# Nanobody substitutions at a RelE/ParE toxin interface

The target was a type II toxin-antitoxin system RelE/ParE family toxin from Streptomycetaceae.

Target sequence: MTAEWYILLEEDTRETRRAEGVELRLHRWTLVATQHIDGDEAQAAAAAEKLALRHAPAVLARHARPGDTPARHAFLTQDGGWVVLVKQRHRECHIRVTTARLIHTQEEKEAPPKSFKEKLRSALEDPQPPEPASRPWKPGGET

Starting nanobody, numbered sequentially rather than by an antibody scheme: EVQLVESGGGVVQPGGSLRLSCVASRISFRIDWMAWYRQTPGNQRDWLATIYNNGGTEYADSVKGRFTVSRDNAKNTVYLQMNSLRPEDTALYYCRDDVFGYWGQGTLVTVSS

Computed backbone of the complex, before any changes:
């Protein structure tokens, strides 16, 4: 089977939480895109370079104003990936861009839905309606 | 597979307006740069406009002031608003993903009396 090339784009996305009246800014790495490339390794590398040189991360794009030019340092690592530092208006975002081969794919499969007759039988046998609110799963509990 | 599908082409008189749409599927649209090109028979495809993922735009001199590119990330759609159309704007118009290199099939715009 022929290898399929992909671009993986990761961003240092931000999360703001309030705890005891204090605003906390947390760093969270997120895989924001996996993009198939119709082509070979060189074409994937070219796309990765374009993103490394110009991609505007969402956390900074929301605050951009006309005429802004963000600071950018794009590094090509020894293993061929990109690490990018972007800074604008006292905000900083880190980006990683890599090329990768897709090795394995498995599709999600859901159990078949109950038929009308099965739904009716269940309703006649169940003396209670479904609970109005779901109960959260407890860590370390039932699995 | 990735698909870019243009629509909105047609026949219009000189001075008229058209709005082209390009709907993208199975592509990382929000990080992408979307562009419009056009082609006349026997010629290369000419770049017209690009819209970057942050909403920034660039235009070829030949269409600046007459054409406006925009995007709607919720609909995975990029638009080209074409005003003050001229007979020389008659062409097959293509949407392109300039980062990943995918092309649409084209939509024809004819500007004639």
């Amino acid at each position: 089977m022929t290898a399929e090339w992909y671009i993986l784009l990761e961003e240092d996305t931000r999360e703001t939480r309030r705890a005891e009246g204090v605003e906390l800014r947390l760093h969270r790495w997120t895989l924001v895109a996996t993009q198939h490339i119709d082509g070979d390794e060189a074409q994937a590398a070219a796309a990765a370079e374009k993103l490394a040189l110009r991609h505007a991360p969402a956390v900074l794009a929301r605050h951009a104003r006309p005429g802004d030019t963000p600071a950018r340092h794009a590094f090509l690592t020894q293993d061929g990936g990109w690490v990018v530092l972007v800074k604008q208006r006292h905000r900083e975002c880190h980006i990683r861009v890599t090329t990768a081969r897709l090795i394995h794919t498995q599709e999600e499969k859901e159990a078949p839905p109950k038929s009308f007759k099965e739904k009716l039988r269940s309703a006649l046998e169940d003396p209670q309606p479904p609970e109005p609110a779901s109960r959260p799963w407890k860590p370390g509990g039932e699995t | 597979e990735v698909q870019l599908v243009e629509s909105g082409g047609g026949v219009v008189q000189p001075g008229g307006s058209l709005r082209l749409s390009c709907v993208a599927s199975r592509i990382s649209f929000r990080i992408d740069w979307m562009a419009w090109y056009r082609q006349t028979p026997g010629n290369q495809r000419d770049w017209l406009a690009t819209i970057y993922n942050n909403g920034g735009t660039e235009y070829a001199d030949s269409v600046k002031g007459r054409f406006t590119v925009s995007r709607d990330n919720a609909k995975n759609t990029v638009y080209l608003q074409m005003n003050s159309l001229r007979p020389e704007d008659t062409a097959l118009y293509y949407c392109r993903d300039d980062v990943f290199g995918y092309w649409g099939q084209g939509t024809l715009v004819t500007v004639s009396s």

Every structure and binding effect described here was predicted by computation rather than measured.

## The CDR2 and CDR3 loops

Step 1 combined Asn53Thr, Phe100Leu and Tyr102Lys in the binder. Asn53 had hydrogen-bonded to target His55 and Ala56, Phe100 had rested against target Ile7, Gln35, Ile37 and Leu51, and Tyr102 had bonded to the target backbone at His36 and Asp38. Introducing the trio greatly decreased predicted affinity. No reliable binding pose emerged, leaving the cause unresolved.

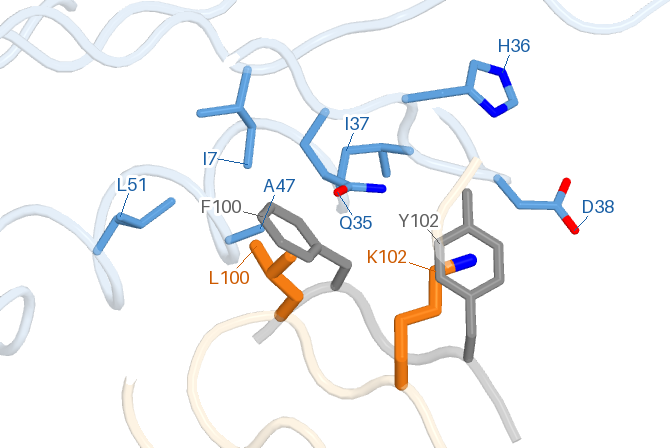
Phe100Leu and Tyr102Lys near target Gln35, Ile37 and Asp38, with old side chains gray, new ones orange and target residues blue. Each close-up shows one of several predicted models, with close polar atoms joined by dashes; the description keeps to bonds found in a majority of the models.

Step 2 made Gly56Arg at a CDR2 position with no steady target contact. My read of the prediction was a probable large loss in affinity. The variant could not be placed confidently, so contacts offered no explanation.

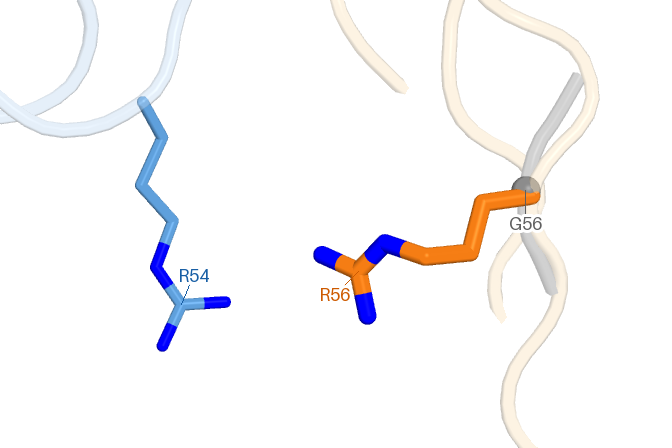
Gly56Arg laid onto the earlier pose, with target Arg54.

Step 3 paired Tyr52Gly with Val99Tyr. Tyr52 had hydrogen-bonded to target Arg54, and Val99 had touched target Leu51. The modelled variant looked like a much worse binder than the working design. Its pose was uncertain, but a lost hydrogen bond or crowding by the new ring could have contributed.

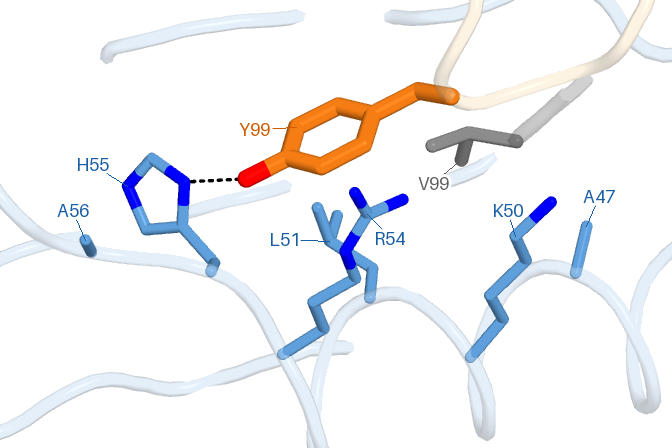
Val99Tyr beside target Lys50, Leu51 and Arg54.

Step 4 tried Asp98Pro and Phe100Asn in CDR3. The Asp98 backbone had bonded to target Lys50, while Phe100 covered a largely nonpolar patch. Introducing the pair decreased predicted affinity. No dependable pose resulted. Proline may have constrained the loop, or polar asparagine may have suited the patch poorly.

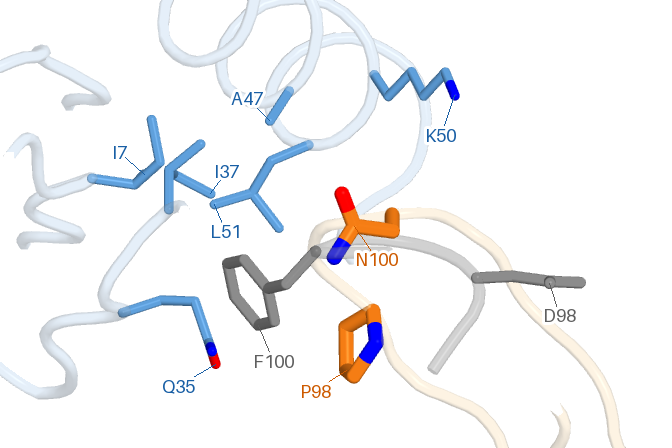
Phe100Asn and Asp98Pro near target Ile37, Lys50 and Leu51.

Step 5 combined Asn54Thr, where the asparagine had leaned on target Ala56, with Phe100Met over that same patch. I read the computed result as a probable loss in affinity. Without a trustworthy pose, neither substitution could be singled out.

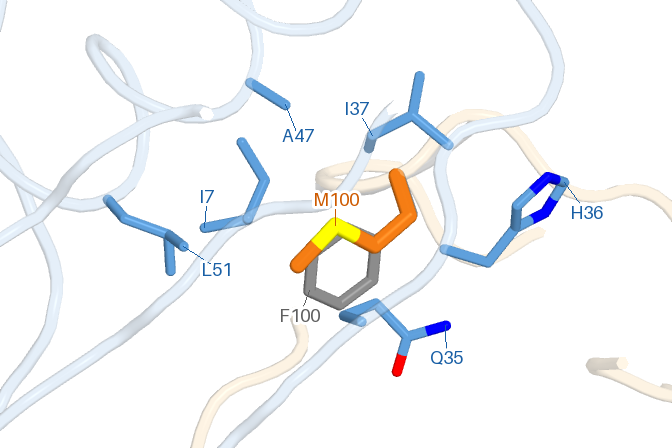
Phe100Met with target Ile7, Gln35, Ile37 and Leu51.

## CDR1 and the neighboring CDR2

Step 6 made Ser28Val. Ser28 had hydrogen-bonded through both backbone and side chain to Gln35, on a target strand. The variant looked, in prediction, like a far weaker binder than the working design. Its placement was unresolved, though the serine hydroxyl may have mattered in this particular sequence.

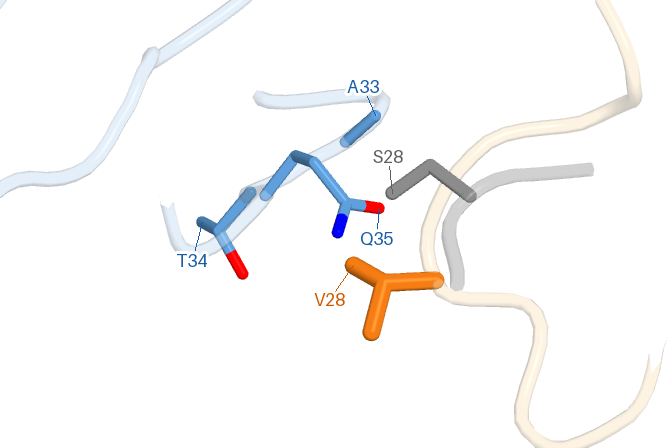
Ser28Val beside target Ala33, Thr34 and Gln35.

Step 7 enlarged side chains with Ile31Phe and Tyr52Trp. Ile31 had nestled against target Leu9, Ala33 and His55, and Tyr52 had bonded to target Arg54. Introducing both lowered computed affinity. No convincing pose was found, and excess bulk at either site remained only a possible reason.

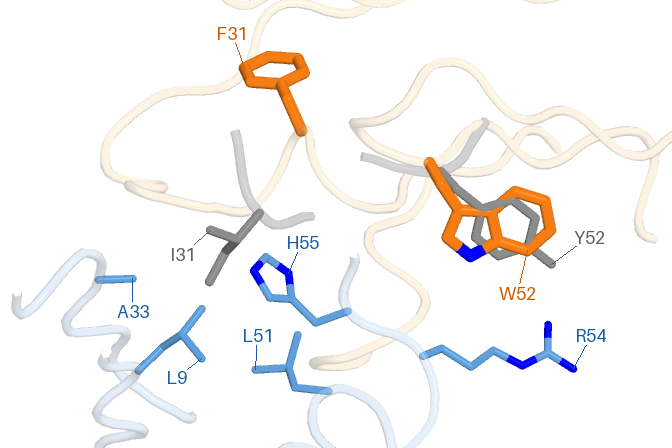
Ile31Phe and Tyr52Trp laid onto the earlier pose, with target Leu9, Ala33, Arg54 and His55.

Step 8 combined Arg30Ser, Asp32Asn and Gly56Arg, all at positions without persistent target contacts. My read was a probable drop in predicted affinity. The pose was uncertain, and contacts did not explain the result.

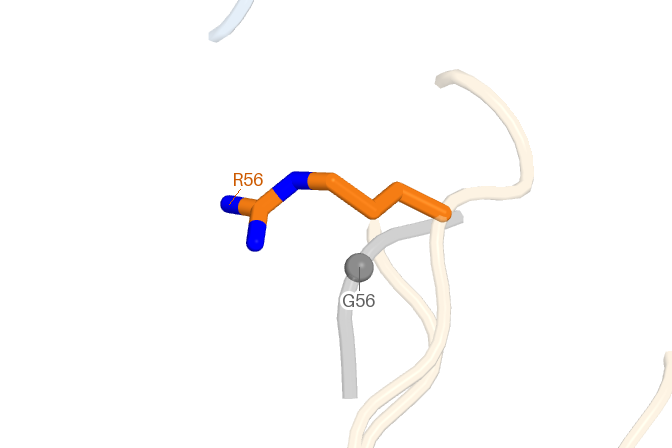
Gly56Arg, with no target residue close enough to be drawn.

## CDR3 and the target helix

Step 9 paired Thr50Glu with Val99Ile. Thr50 had lacked a steady partner, while Val99 touched Leu51 on the target helix. The modelled variant looked like a better binder and became the working design. Ile99 reached target Arg54 as well as Leu51, Glu50 made no steady contact, and the Asp98 backbone lost its bond to target Lys50. Isoleucine's extra carbon may have improved packing, although its effect was not isolated.

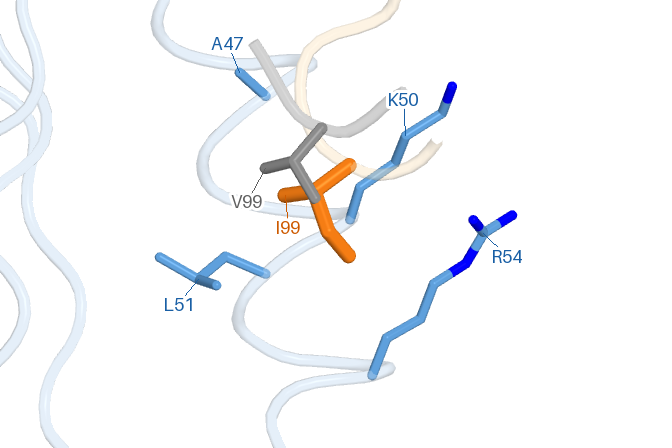
Val99Ile against target Lys50, Leu51 and Arg54.

Step 10 made Asp98Glu, at a position whose backbone now bonded to target Arg54. Introducing it left predicted affinity essentially unchanged, and it was not kept. The bond persisted, plausibly because a backbone contact depends little on side-chain length. Binder Glu1 also came near the like-charged target Asp38.

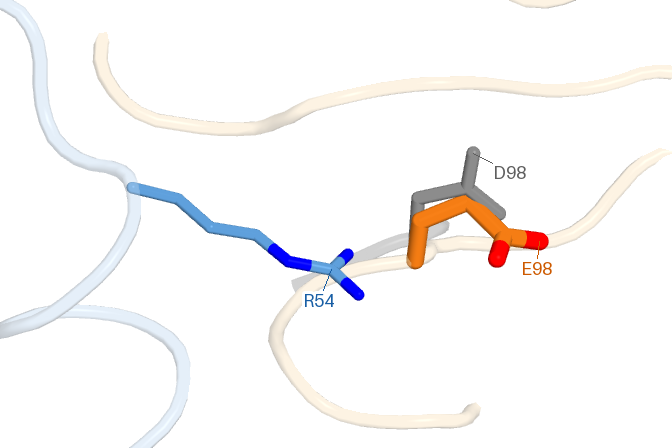
Asp98Glu with target Arg54.

## Contacts along the target strand

Step 11 tested Phe100Leu alone. The ring had been lying against target Gln35 and Ile37. I read the prediction as a probable large loss in affinity. No reliable pose remained, suggesting that this version of the interface depended on the ring's broad surface.

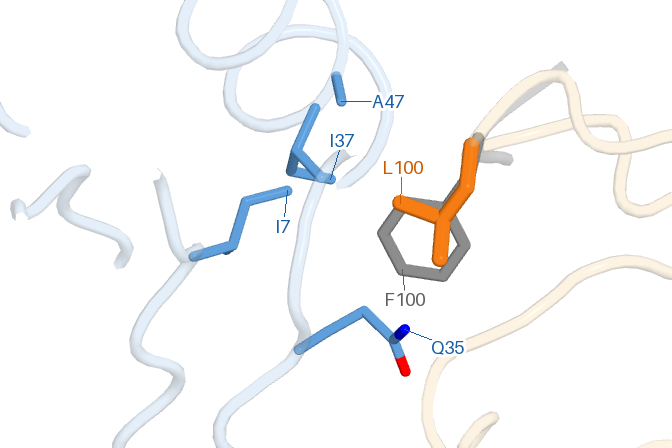
Phe100Leu near target Ile7, Gln35 and Ile37.

Step 12 combined Ile31Leu and Phe100Tyr. Ile31 had contacted target Leu9, Ala33, Leu51 and His55, and Phe100 target Gln35 and Ile37. The computed variant looked like a worse binder than the working design. Tyr100 kept those contacts, adding target Ile7 and a backbone bond to target Asp38, but Leu31 touched only target Val32. Contacts shifted elsewhere too. Leucine's different branching may have cost more than tyrosine supplied.

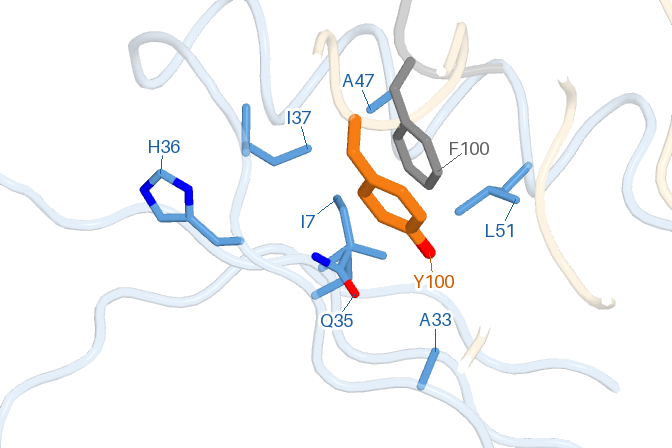
Phe100Tyr among target Ile7, Gln35 and Ile37.

Step 13 brought together Ser28Val, Trp33Ile and Phe100Leu. Ser28 had bonded to target Thr34 and Gln35, Trp33 had lain against target Arg54, and Phe100 against target Gln35 and Ile37. Introducing the three increased predicted affinity, and all were carried forward.

Val28 retained the backbone bond and packing with target Gln35, which Leu100 also touched, and Ile33 still met target Arg54. Elsewhere, Glu50 gained a salt bridge to that arginine, Ile99 shifted from it to target Lys50, and Tyr102 gained a hydrogen bond to target Asp38. Ser28Val and Phe100Leu had each fared very poorly alone, so their effects apparently depended on context. Removing the bulky tryptophan may have made room for the salt bridge, but no variant tested that separately.

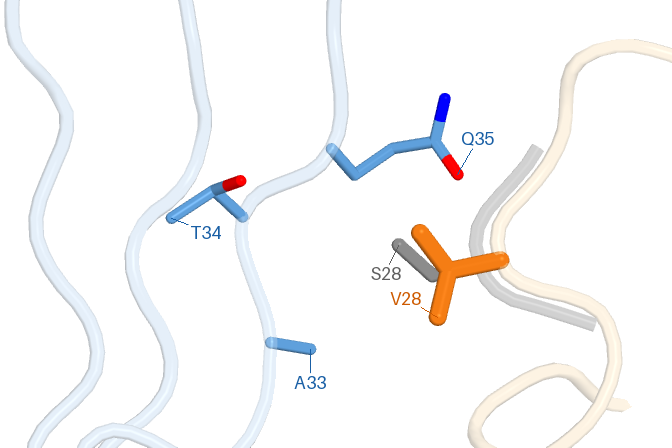
Ser28Val alongside target Ala33, Thr34 and Gln35.

## Around target Arg54 and Gln35

Step 14 paired Asn53Phe with Tyr102Lys. Asn53 had bonded to target His55 and the Ala56 backbone, and Tyr102 to target Asp38. My read was a probable steep fall in predicted affinity. The variant had no dependable pose. Phenylalanine cannot reproduce asparagine's side-chain hydrogen bonds, although Tyr102Lys, shared with step 1, could equally have been responsible.

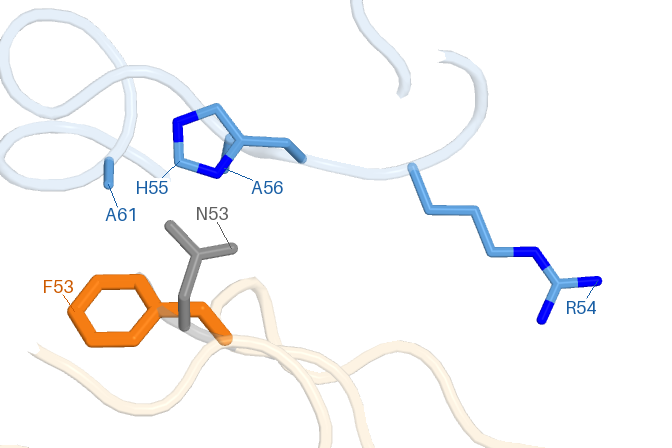
Asn53Phe near target Arg54, His55 and Ala56.

Step 15 combined Gly56Arg and Asp98Glu. Gly56 had no regular partner, while Asp98 by now formed a salt bridge with target Arg54. The modelled variant looked like a stronger binder and became the working design. Glu98 preserved the bridge, and Arg56 only grazed target Asp68. Neither substitution had helped alone in earlier backgrounds, and these contacts did not clearly explain the gain.

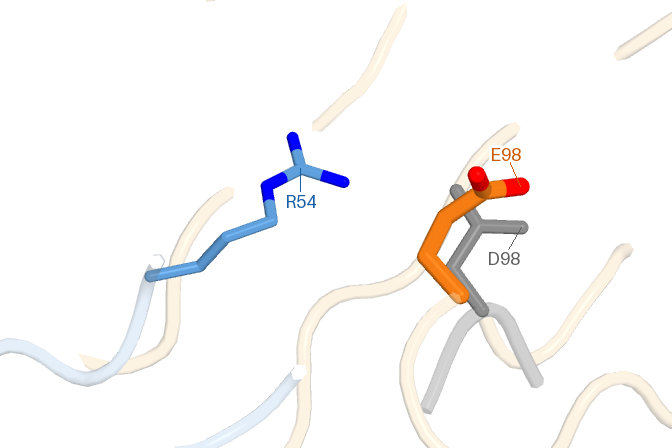
Asp98Glu beside target Arg54.

Step 16 tried Val28Leu and Tyr52Asp. Val28 had engaged target Gln35, while Tyr52 had both bonded to and rested against target Arg54. Introducing the pair decreased expected affinity. Leu28 kept the backbone bond but packed against target Ala33, and Asp52 merely brushed target Ala56. Losing the tyrosine's contacts may have outweighed new bonds from Asn54 and Arg56 to the target backbone.

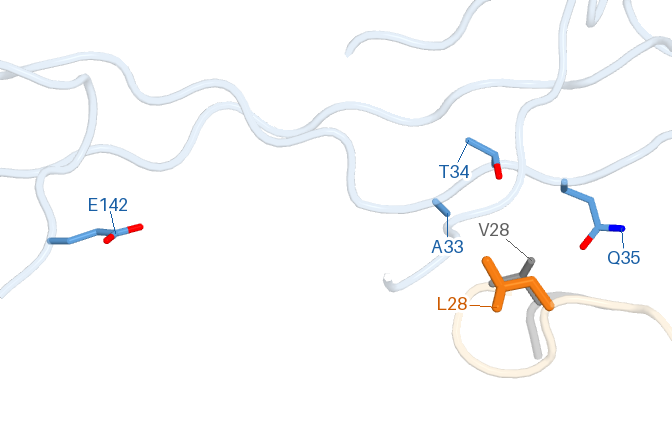
Val28Leu with target Ala33, Thr34 and Gln35.

Step 17 made Asp32Met at a CDR1 position lacking a steady target contact. I read the prediction as a probable gain in affinity, and the substitution was kept. Met32 packed against target Gln35, while Glu98 lost its salt bridge to target Arg54. A flexible nonpolar chain apparently supplied useful contact that the short, charged aspartate had not.

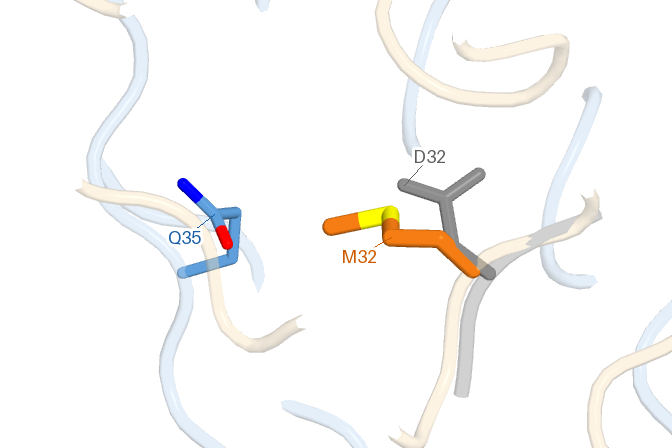
Asp32Met beside target Gln35.

## The whole interface

The best design came from step 17 and was predicted to bind far better than the start. It carried Ser28Val, Asp32Met, Trp33Ile, Thr50Glu, Gly56Arg, Asp98Glu, Val99Ile and Phe100Leu, and its interface was modelled with confidence.

Final sequence: EVQLVESGGGVVQPGGSLRLSCVASRIVFRIMIMAWYRQTPGNQRDWLAEIYNNGRTEYADSVKGRFTVSRDNAKNTVYLQMNSLRPEDTALYYCRDEILGYWGQGTLVTVSS

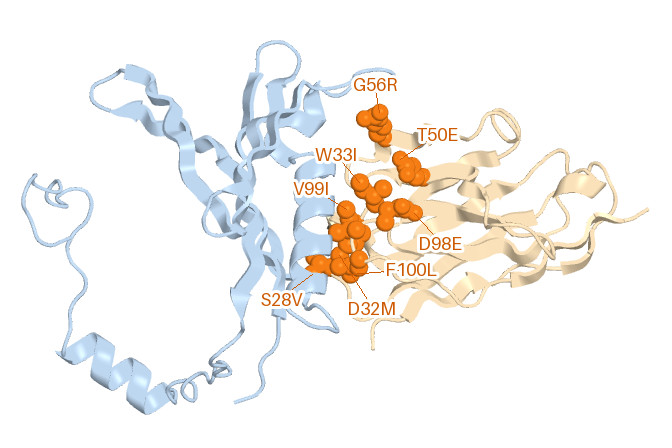
The final complex, with the target pale blue, the binder pale orange and side chains that differ from the start as orange spheres.

The predictions favored nonpolar side chains around target Gln35, supplied by binder Val28, Met32 and Leu100, with a backbone hydrogen bond from position 28. They also favored branched hydrophobic residues nearby: Ile31 against target Leu9, Ala33, Leu51 and His55, and Ile99 against target Lys50 and Leu51. Target Arg54 was best served by a combination of packing from binder Ile33, negative charge from Glu50, and Tyr52's ring and hydroxyl. Binder Asn53 and Tyr102 supplied hydrogen bonds to target loops.

The predictions argued against replacing binder Ile31, Tyr52, Asn53 or Tyr102, although each was only changed alongside other substitutions. They also discouraged transferring Val28, Arg56 or Leu100 in isolation, since each was favored only in combination with other changes.